# Shaping a minibinder against a DUF433 domain-containing protein

The starting design is a 79-residue helical minibinder that lies against a DUF433 domain-containing protein from the FCB group of bacteria, mainly through its first and fourth helices. Structures and outcomes are all computed, and every statement about binding rests on a predicted score for the interface, not a measurement.

Target: MNATCDHIQFDEQGIPFIAGTKIKVVEIIVEYLAYAWSPEEIHFQHPNLSLGQIHTALAYYWDNQEKMDAEIKNRIEKIDKLNNKHSNLKLNKKFSFEKTS

Starting design: QERLDRKTIRAEFFKSMKIQLIIMAEEGGNEGYSEEELEAFLHVAEAAENGDDSSESSLPADVLAKLRRFFRQFIRKFL

In silico complex, binder last:
């Protein structure tokens, strides 16, 4: 049993996952990029993942950065559309700190 | 070294998380978080949206752990 292992699996849509889990690689990457967690912090937050799995997800990101960056932006846009639906219902006014200039 | 701009991505995700915190409070109450915890989460998210990464370090450790869990759950739900 060697250190080289295939921790990345793909679903039928081509979405990369941590093998044997329901965790998408993009989730780990956003934790790394946006929250700025180190691999050890990500491991602490996901004790069911090994450091090998986490580092493989990070390596996959660097090897596929253009595609992964586009996927991240696409998912941000989808979240924004869902959030915008709610803000059109005036939820945003209650806690919003938005300022119109 | 040509990476996605981390500051922009961070700001976008914390902005999105902030809005989800507001929606959660409107639709289902506090989901087991105290009002003080939700205020702290909103404050950190708004600060991060504006490029200020320092506000999280002032949180009590248990509040910080809950914020990190909320972020992870938000990511799991929407990504």
């Amino acid at each position: 049993m060697n250190a080289t292992c295939d921790h990345i699996q793909f679903d039928e849509q081509g979405i990369p996952f941590i093998a044997g889990t329901k965790i998408k690689v993009v989730e780990i990457i956003v934790e790394y990029l946006a929250y700025a967690w180190s691999p050890e912090e990500i491991h602490f937050q996901h004790p069911n993942l090994s450091l090998g799995q986490i580092h493989t997800a990070l390596a996959y990101y660097w090897d596929n950065q253009e595609k992964m960056d586009a996927e991240i932006k696409n998912r941000i846009e989808k979240i924004d559309k869902l959030n915008n639906k709610h803000s059109n219902l005036k939820l945003n006014k209650k806690f919003s700190f938005e300022k119109t200039s | 070294q040509e990476r996605l701009d981390r500051k922009t991505i961070r700001a976008e995700f914390f902005k999105s998380m902030k809005i989800q915190l507001i929606i959660m409070a409107e639709e289902g109450g506090n989901e087991g978080y105290s009002e003080e915890e939700l205020e702290a989460f909103l404050h950190v998210a708004e600060a991060a949206e504006n490029g200020d990464d320092s506000s999280e370090s002032s949180l009590p450790a248990d509040v910080l752990a809950k914020l990190r869990r909320f972020f992870r759950q938000f990511i799991r739900k929407f990504l």

Binder helix 1 runs from the target's Ala34 and Tyr35 along the helix bearing Ile76, Asp80 and Asn83. Helix 4 and the binder's tail meet target Glu27, Val30 and Tyr35, while helix 2 reaches target Phe95 and Phe97. Each step makes replacements in the working design, the best so far, and is compared with it.

## Step 1

Binder Glu12 touches target Ile76 near the like-charged Asp80, and binder Ile23 touches target His86 and Leu91. The binder's terminal Leu79 packs on target Val26, Glu27, Val30 and Arg75. What does E12K/I23P/L79I do?

Prediction: The variant ranks lower. Lys12 keeps Ile76, Pro23 loses steady contact, and Ile79 trades target Val30 for target Ile79. Proline may disturb helix 1, though the replacements cannot be judged separately.

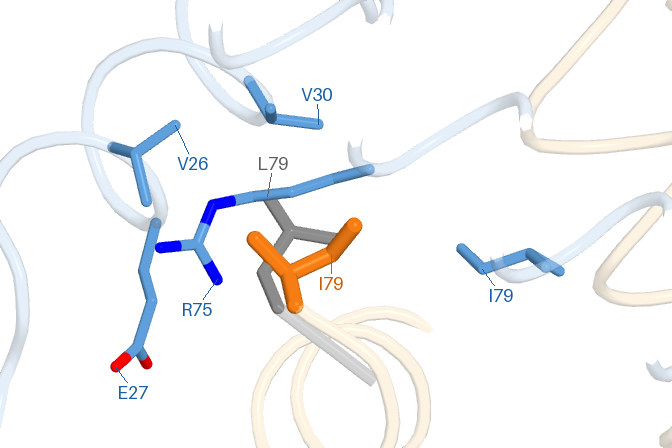
L79I near target Val26, Glu27, Val30, Arg75 and Ile79, with the old side chain gray, the new one orange and target residues blue. Throughout, dashed lines are the polar contacts of just the one model drawn; a bond that most other predictions lack is treated as absent in the text.

## Step 2

Early in helix 1, binder Leu4 packs on target Asp69 and Ile72. How does L4D fare?

Prediction: The score is about level, so the replacement is not kept. Asp4 makes no lasting contact and the pose shifts, with binder Ile9 now meeting Asp69, perhaps in compensation.

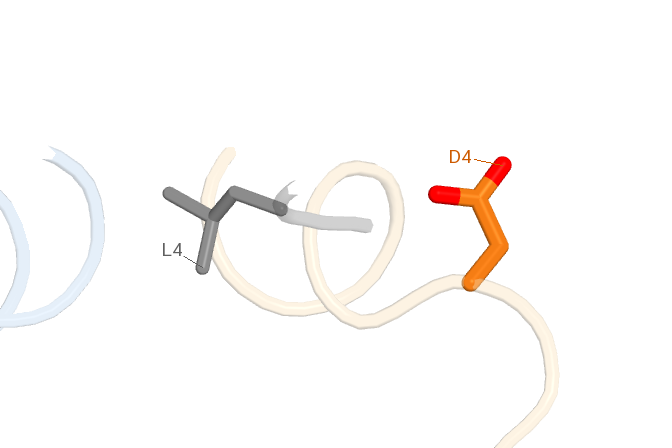
L4D, with the old binder laid onto the new pose.

## Step 3

Binder Glu56 hydrogen-bonds to target Tyr35, binder Arg76 forms a salt bridge with target Glu27, and binder Phe78 packs on target Ile79. What follows from E56K/R76W/F78Q?

Prediction: The effect is strongly negative, and the binder can no longer be placed reliably. Losing a charge pair and hydrophobic packing together is a plausible cause.

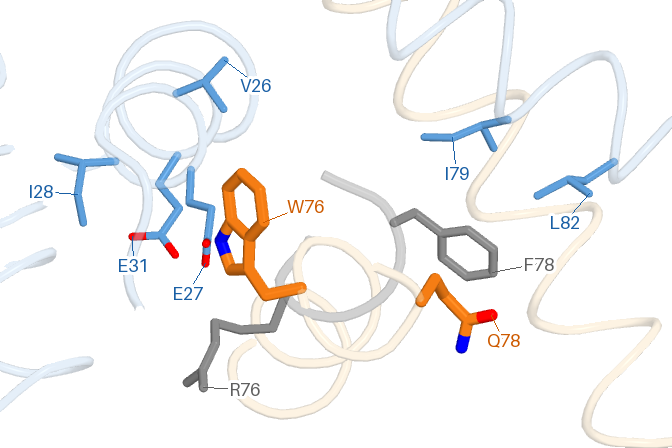
R76W/F78Q laid onto the earlier pose, near target Glu27, Glu31, Ile79 and Leu82.

## Step 4

Binder Ile19 touches target Asn83. In helix 4, Leu67 grazes target Tyr35, and Phe71 packs on target Glu31 and Tyr35. How does I19H/L67I/F71Y compare?

Prediction: It roughly ties and is set aside. His19 keeps Asn83, Ile67 loses touch, and Tyr71 packs on target Tyr35 and Trp37, with a backbone hydrogen bond to Tyr35. Gains and losses may cancel.

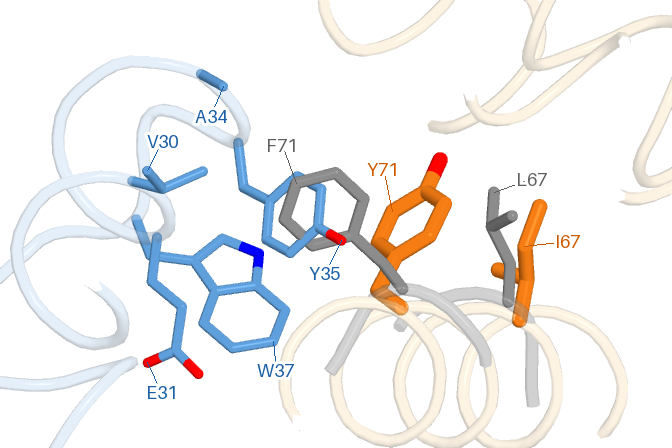
F71Y/L67I near target Glu31, Tyr35 and Trp37.

## Step 5

Binder Asp5, in helix 1, has no consistent contact with the target. Does D5T matter?

Prediction: D5T comes out ahead and enters the working design. Thr5 packs on target Asp69, so removing a negative charge near that carboxylate probably helps. Binder Phe13 and Met17 also gain target Tyr35.

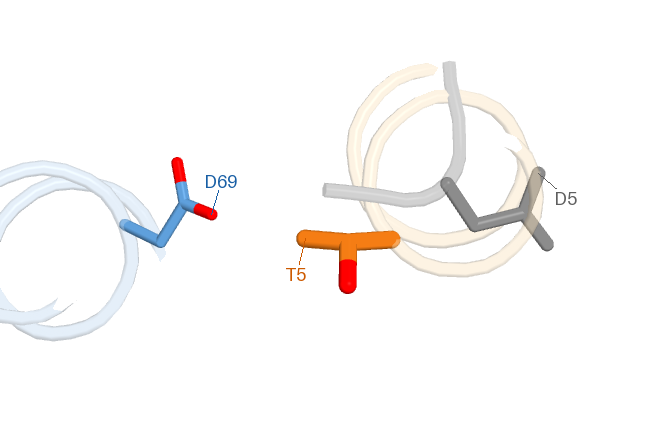
D5T beside target Asp69.

## Step 6

Binder Ser16 touches target Ile79 and hydrogen-bonds to Asp80 and, through backbone, Asn83, which binder Gln20 also bonds. Binder Ile75 packs on target Glu27, Val30, Glu31 and Tyr35. What about S16H/Q20S/I75N?

Prediction: This variant falls far behind. His16 bonds to Asn83 but no longer Asp80, Ser20 hardly reaches Asn83, and Asn75 retains only Tyr35. Lost hydrogen bonds and lost hydrophobic packing could both contribute.

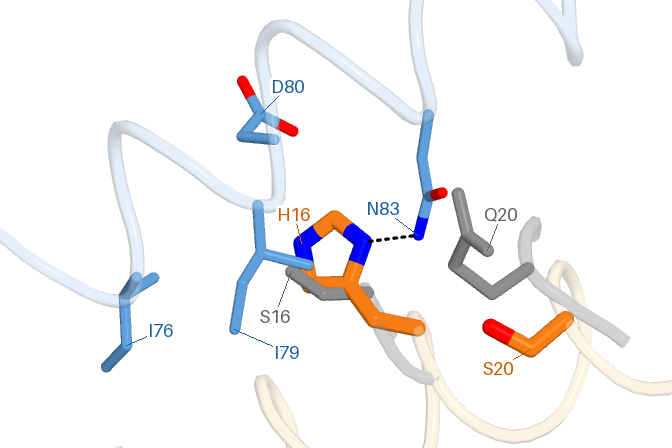
S16H/Q20S near target Ile79, Asp80 and Asn83.

## Step 7

Binder Glu12 rests on target Ile76. What happens with E12F?

Prediction: The replacement is computed to be unfavorable. Phe12 spreads over target Ile76, Ile79 and Asp80, but the pose shifts: binder Phe13 loses target Ala34 and Tyr35, and binder Ser16 loses its Asp80 bond. The ring seems to gain contact at its neighbors' expense.

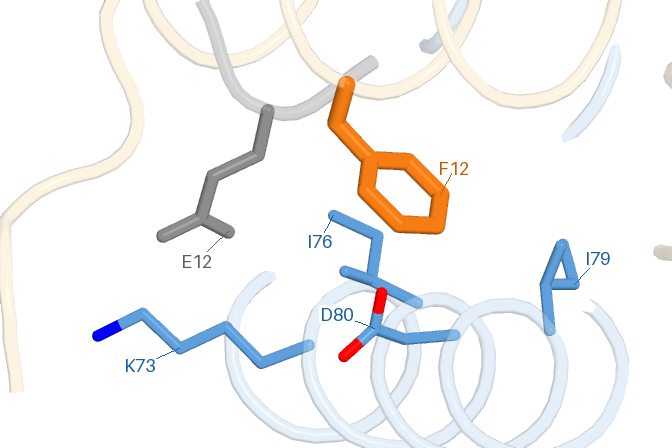
E12F near target Lys73, Ile76, Ile79 and Asp80.

## Step 8

Binder Ala65, in helix 4, makes no regular contact with the target. What is the effect of A65R?

Prediction: The ranking hardly moves, and alanine stays. Arg65 also finds no partner, which likely explains the tie, although binder Arg72 gains a hydrogen bond to target His46.

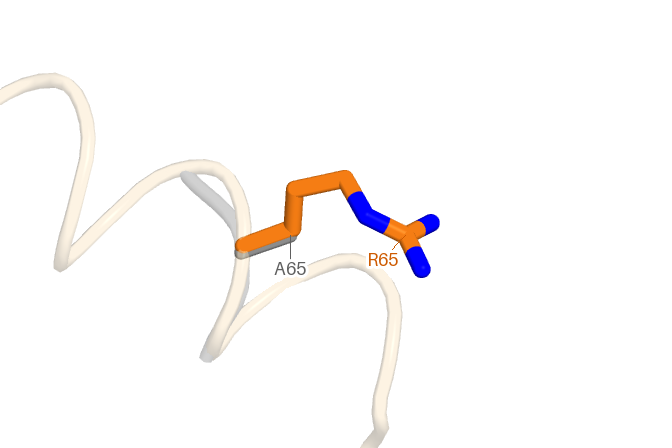
A65R, with no target residue close enough to draw.

## Step 9

In helix 1, binder Phe14 packs on target Ala34 and Tyr35. Where does F14K rank?

Prediction: It is far inferior by the score. Lys14 keeps only Ala34, and binder Phe13 and Met17 lose Tyr35 too. The aromatic ring probably organizes a hydrophobic cluster that a flexible, charged chain cannot sustain.

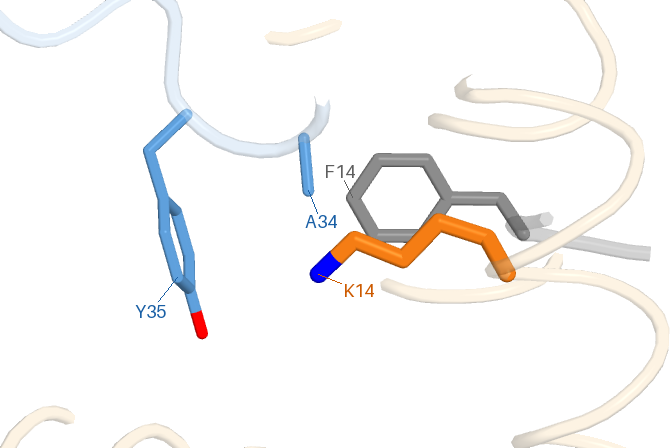
F14K beside target Ala34 and Tyr35.

## Step 10

Binder Ser16 touches target Ile79 and hydrogen-bonds to Asp80 and Asn83. How does S16Q fare?

Prediction: The effect is about neutral, and serine is retained. Gln16 keeps these partners and adds a side-chain bond to Asn83, while binder Phe13 and Met17 lose target Tyr35. The flexible amide apparently does serine's job with no net gain.

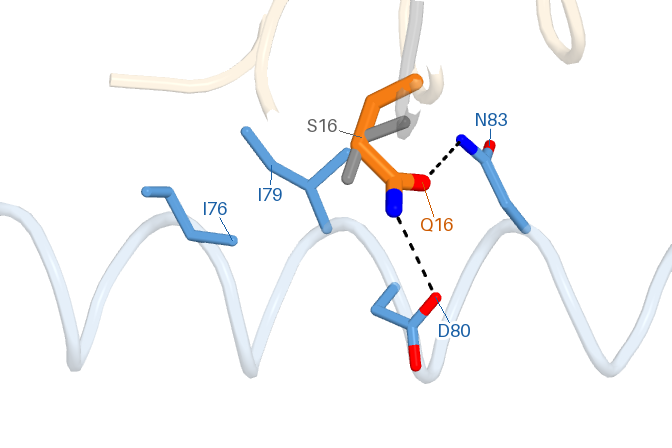
S16Q near target Ile79, Asp80 and Asn83.

## Step 11

Binder Ser16 still sits against target Ile79, Asp80 and Asn83. What does S16Y do?

Prediction: S16Y ranks much lower. Tyr16 packs on target Ile76, Ile79 and Asp80 and bonds to Asp80, but loses Asn83. Binder Phe13 loses target Ala34 as well as Tyr35. A rigid ring may fit poorly where glutamine can bend.

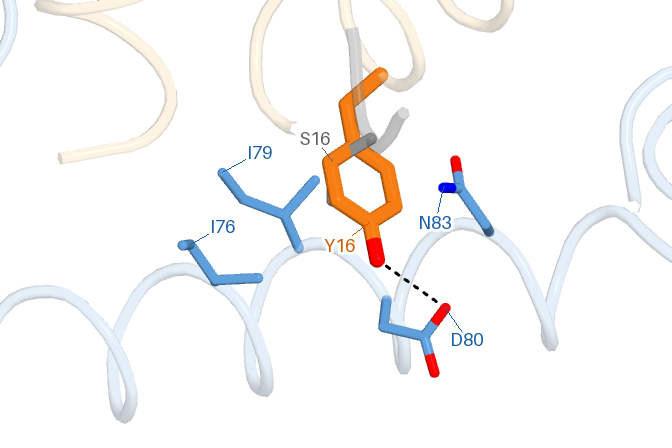
S16Y near target Ile76, Ile79, Asp80 and Asn83.

## Step 12

Binder Phe13 packs on target Val30, Ala34, Tyr35 and Ile76, and binder Phe71 on target Tyr35 and Trp37. Binder Arg76 pairs with target Glu27 and bonds to the Lys22 backbone. What comes of F13N/F71L/R76M?

Prediction: The combination is computed to be highly unfavorable and yields no trustworthy pose. Losing Phe13's packing or Arg76's salt bridge could be responsible, but neither is isolated.

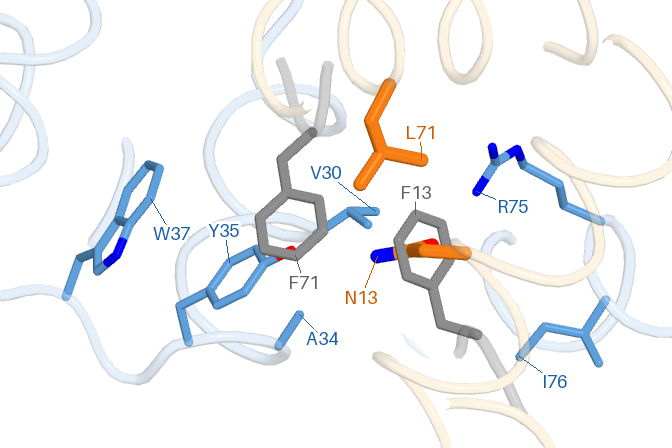
F13N/F71L near target Val30, Ala34, Tyr35, Trp37 and Ile76.

## Step 13

Binder Phe71 packs on target Tyr35 and Trp37, with a backbone hydrogen bond to Tyr35. How does F71Q compare?

Prediction: F71Q is superior by the score and is carried forward. Gln71 keeps the same contacts, so these do not explain the gain. A slimmer side chain may let neighbors settle: binder Arg68 now meets target Gln45, and binder Arg72 meets Trp37.

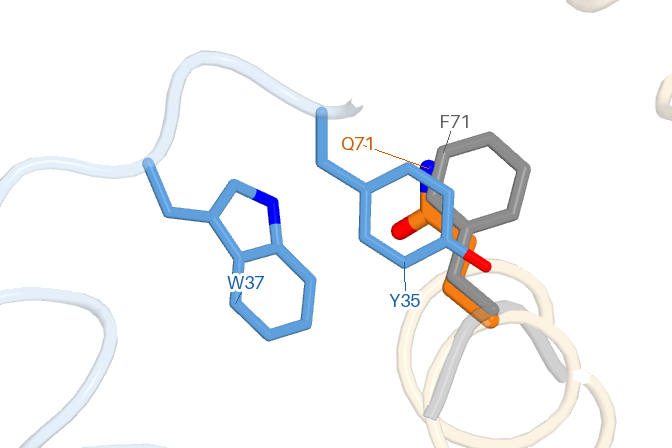
F71Q beside target Tyr35 and Trp37.

## Step 14

Binder Met24 has no steady target partner, and binder Ile75 touches target Glu27, Val30, Glu31 and Tyr35. Binder Leu79 packs on target Val30 and makes backbone bonds to target Lys24 and Arg75. What does M24I/I75V/L79F bring?

Prediction: The effect is positive, and all three join the working design. Ile24 stays off the interface, and Val75 keeps Glu27 and Tyr35. Phe79 preserves the backbone bonds and packs on target Val26, Val30, Ile72, Arg75, Ile76 and Ile79. Filling this largely hydrophobic pocket is a plausible reason, though no variant tests it alone.

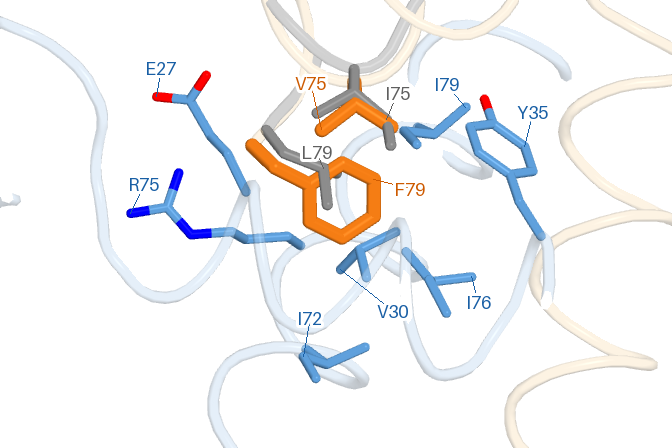
L79F/I75V near target Val30, Tyr35, Ile72, Arg75, Ile76 and Ile79.

## Step 15

Binder Arg10 touches target Leu33 and Ala34 and bonds to the Ala34 backbone. Binder Ile22 touches target Phe97, and binder Val75 touches target Glu27 and Tyr35. How does R10I/I22R/V75F fare?

Prediction: It comes out far behind. Ile10 loses the hydrogen bond, Arg22 loses Phe97, and Phe75 leaves Tyr35 to pack on target Val26, Glu27 and Val30. Binder Arg6 also loses its bonds to the target backbone, so looser anchoring of helix 1 may contribute.

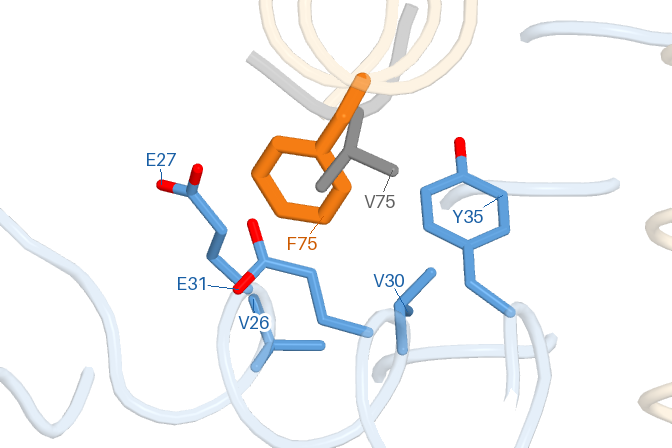
V75F near target Val26, Glu27, Val30 and Tyr35.

## Step 16

In helix 2, binder Leu42 packs on target Phe95 and Phe97. What follows from L42Y?

Prediction: The two designs rank about equally, and leucine stays. Tyr42 keeps only Phe97, which binder Glu39 now touches and binder Lys18 leaves. This target loop seems able to accept different packing arrangements.

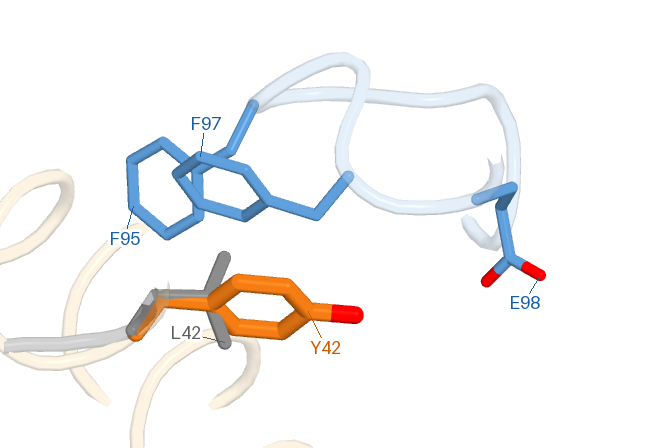
L42Y near target Phe95, Phe97 and Glu98.

## Step 17

In helix 1, binder Ile9 packs on target Asp69 and Lys73. Does I9L alter the ranking?

Prediction: The score is essentially unchanged, and isoleucine stays. Leu9 touches the same residues, suggesting that either branching pattern fits.

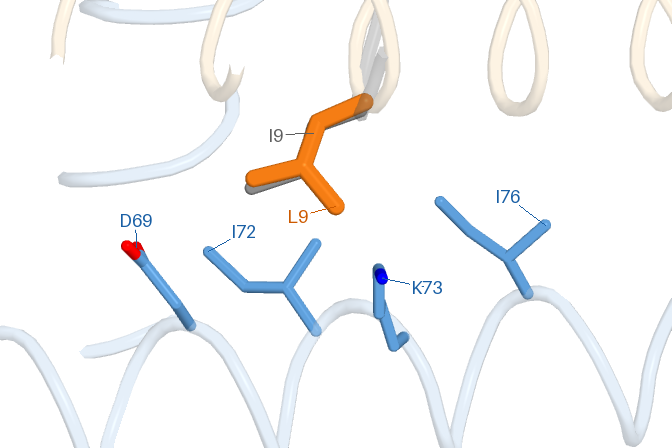
I9L near target Asp69, Ile72, Lys73 and Ile76.

## Step 18

Binder Phe14 packs on target Ala34 and Tyr35, binder Lys18 on target Phe97, and binder Phe74 on target Ile79. What does F14V/K18M/F74V do?

Prediction: The effect is sharply negative. Val14 loses steady contact, Met18 only brushes target Phe95, and Val74 merely skims Tyr35. The result fits a need for Phe14, as in step 9, but the other replacements may share the cost.

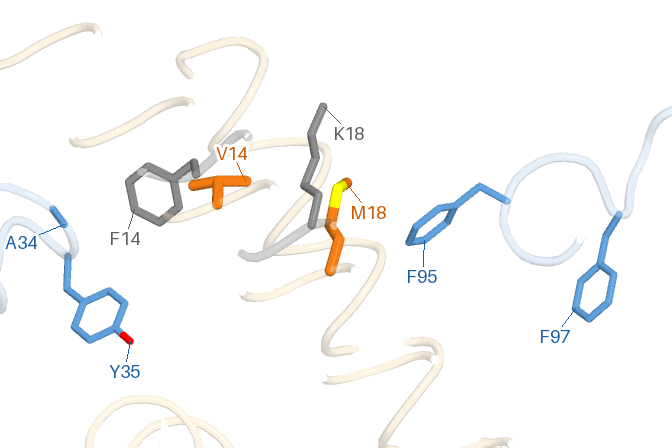
F14V/K18M near target Ala34, Tyr35, Phe95 and Phe97.

## The resulting design

The best design overall is that of step 14, carrying D5T/M24I/F71Q/I75V/L79F. It ranks far higher than the start, and its interface is predicted with confidence.

Final design: QERLTRKTIRAEFFKSMKIQLIIIAEEGGNEGYSEEELEAFLHVAEAAENGDDSSESSLPADVLAKLRRFQRQFVRKFF

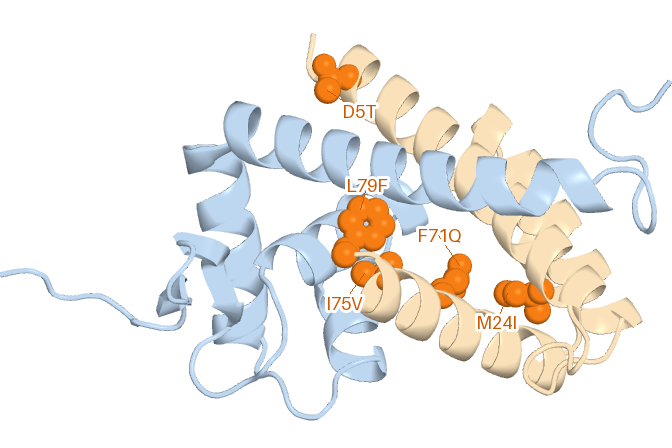
The final complex, with the target pale blue, the binder pale orange and side chains that differ from the start as orange spheres.

## What this target wants

The predictions favor hydrophobic cover over target Val30, Ala34 and Tyr35, supplied by binder Phe13 and Phe14, with the clearest evidence for Phe14. The best design also puts binder Phe79 in the pocket between target Val26 and Ile76, Phe74 and Phe78 on target Ile79, and a modest aliphatic side chain at 75, though these positions were changed only in combinations.

Around this core, the predictions favor uncharged threonine over aspartate at binder position 5, and glutamine over phenylalanine at 71, beside target Tyr35 and Trp37. Position 16 suits serine or glutamine, which bond to both target Asp80 and Asn83. Binder Arg6 and Arg10 hold the target backbone from Tyr32 to Ala34, and binder Arg76 pairs with target Glu27. Both variants lacking Arg76 lose a reliable pose, although each has other replacements.

Binder positions 4, 9, 42 and 65 tolerate the replacements tried. The changes to avoid, by these predictions, are a bulky aromatic ring at 12 or 16, lysine at 14, and combinations that strip hydrophobic packing and polar anchors together.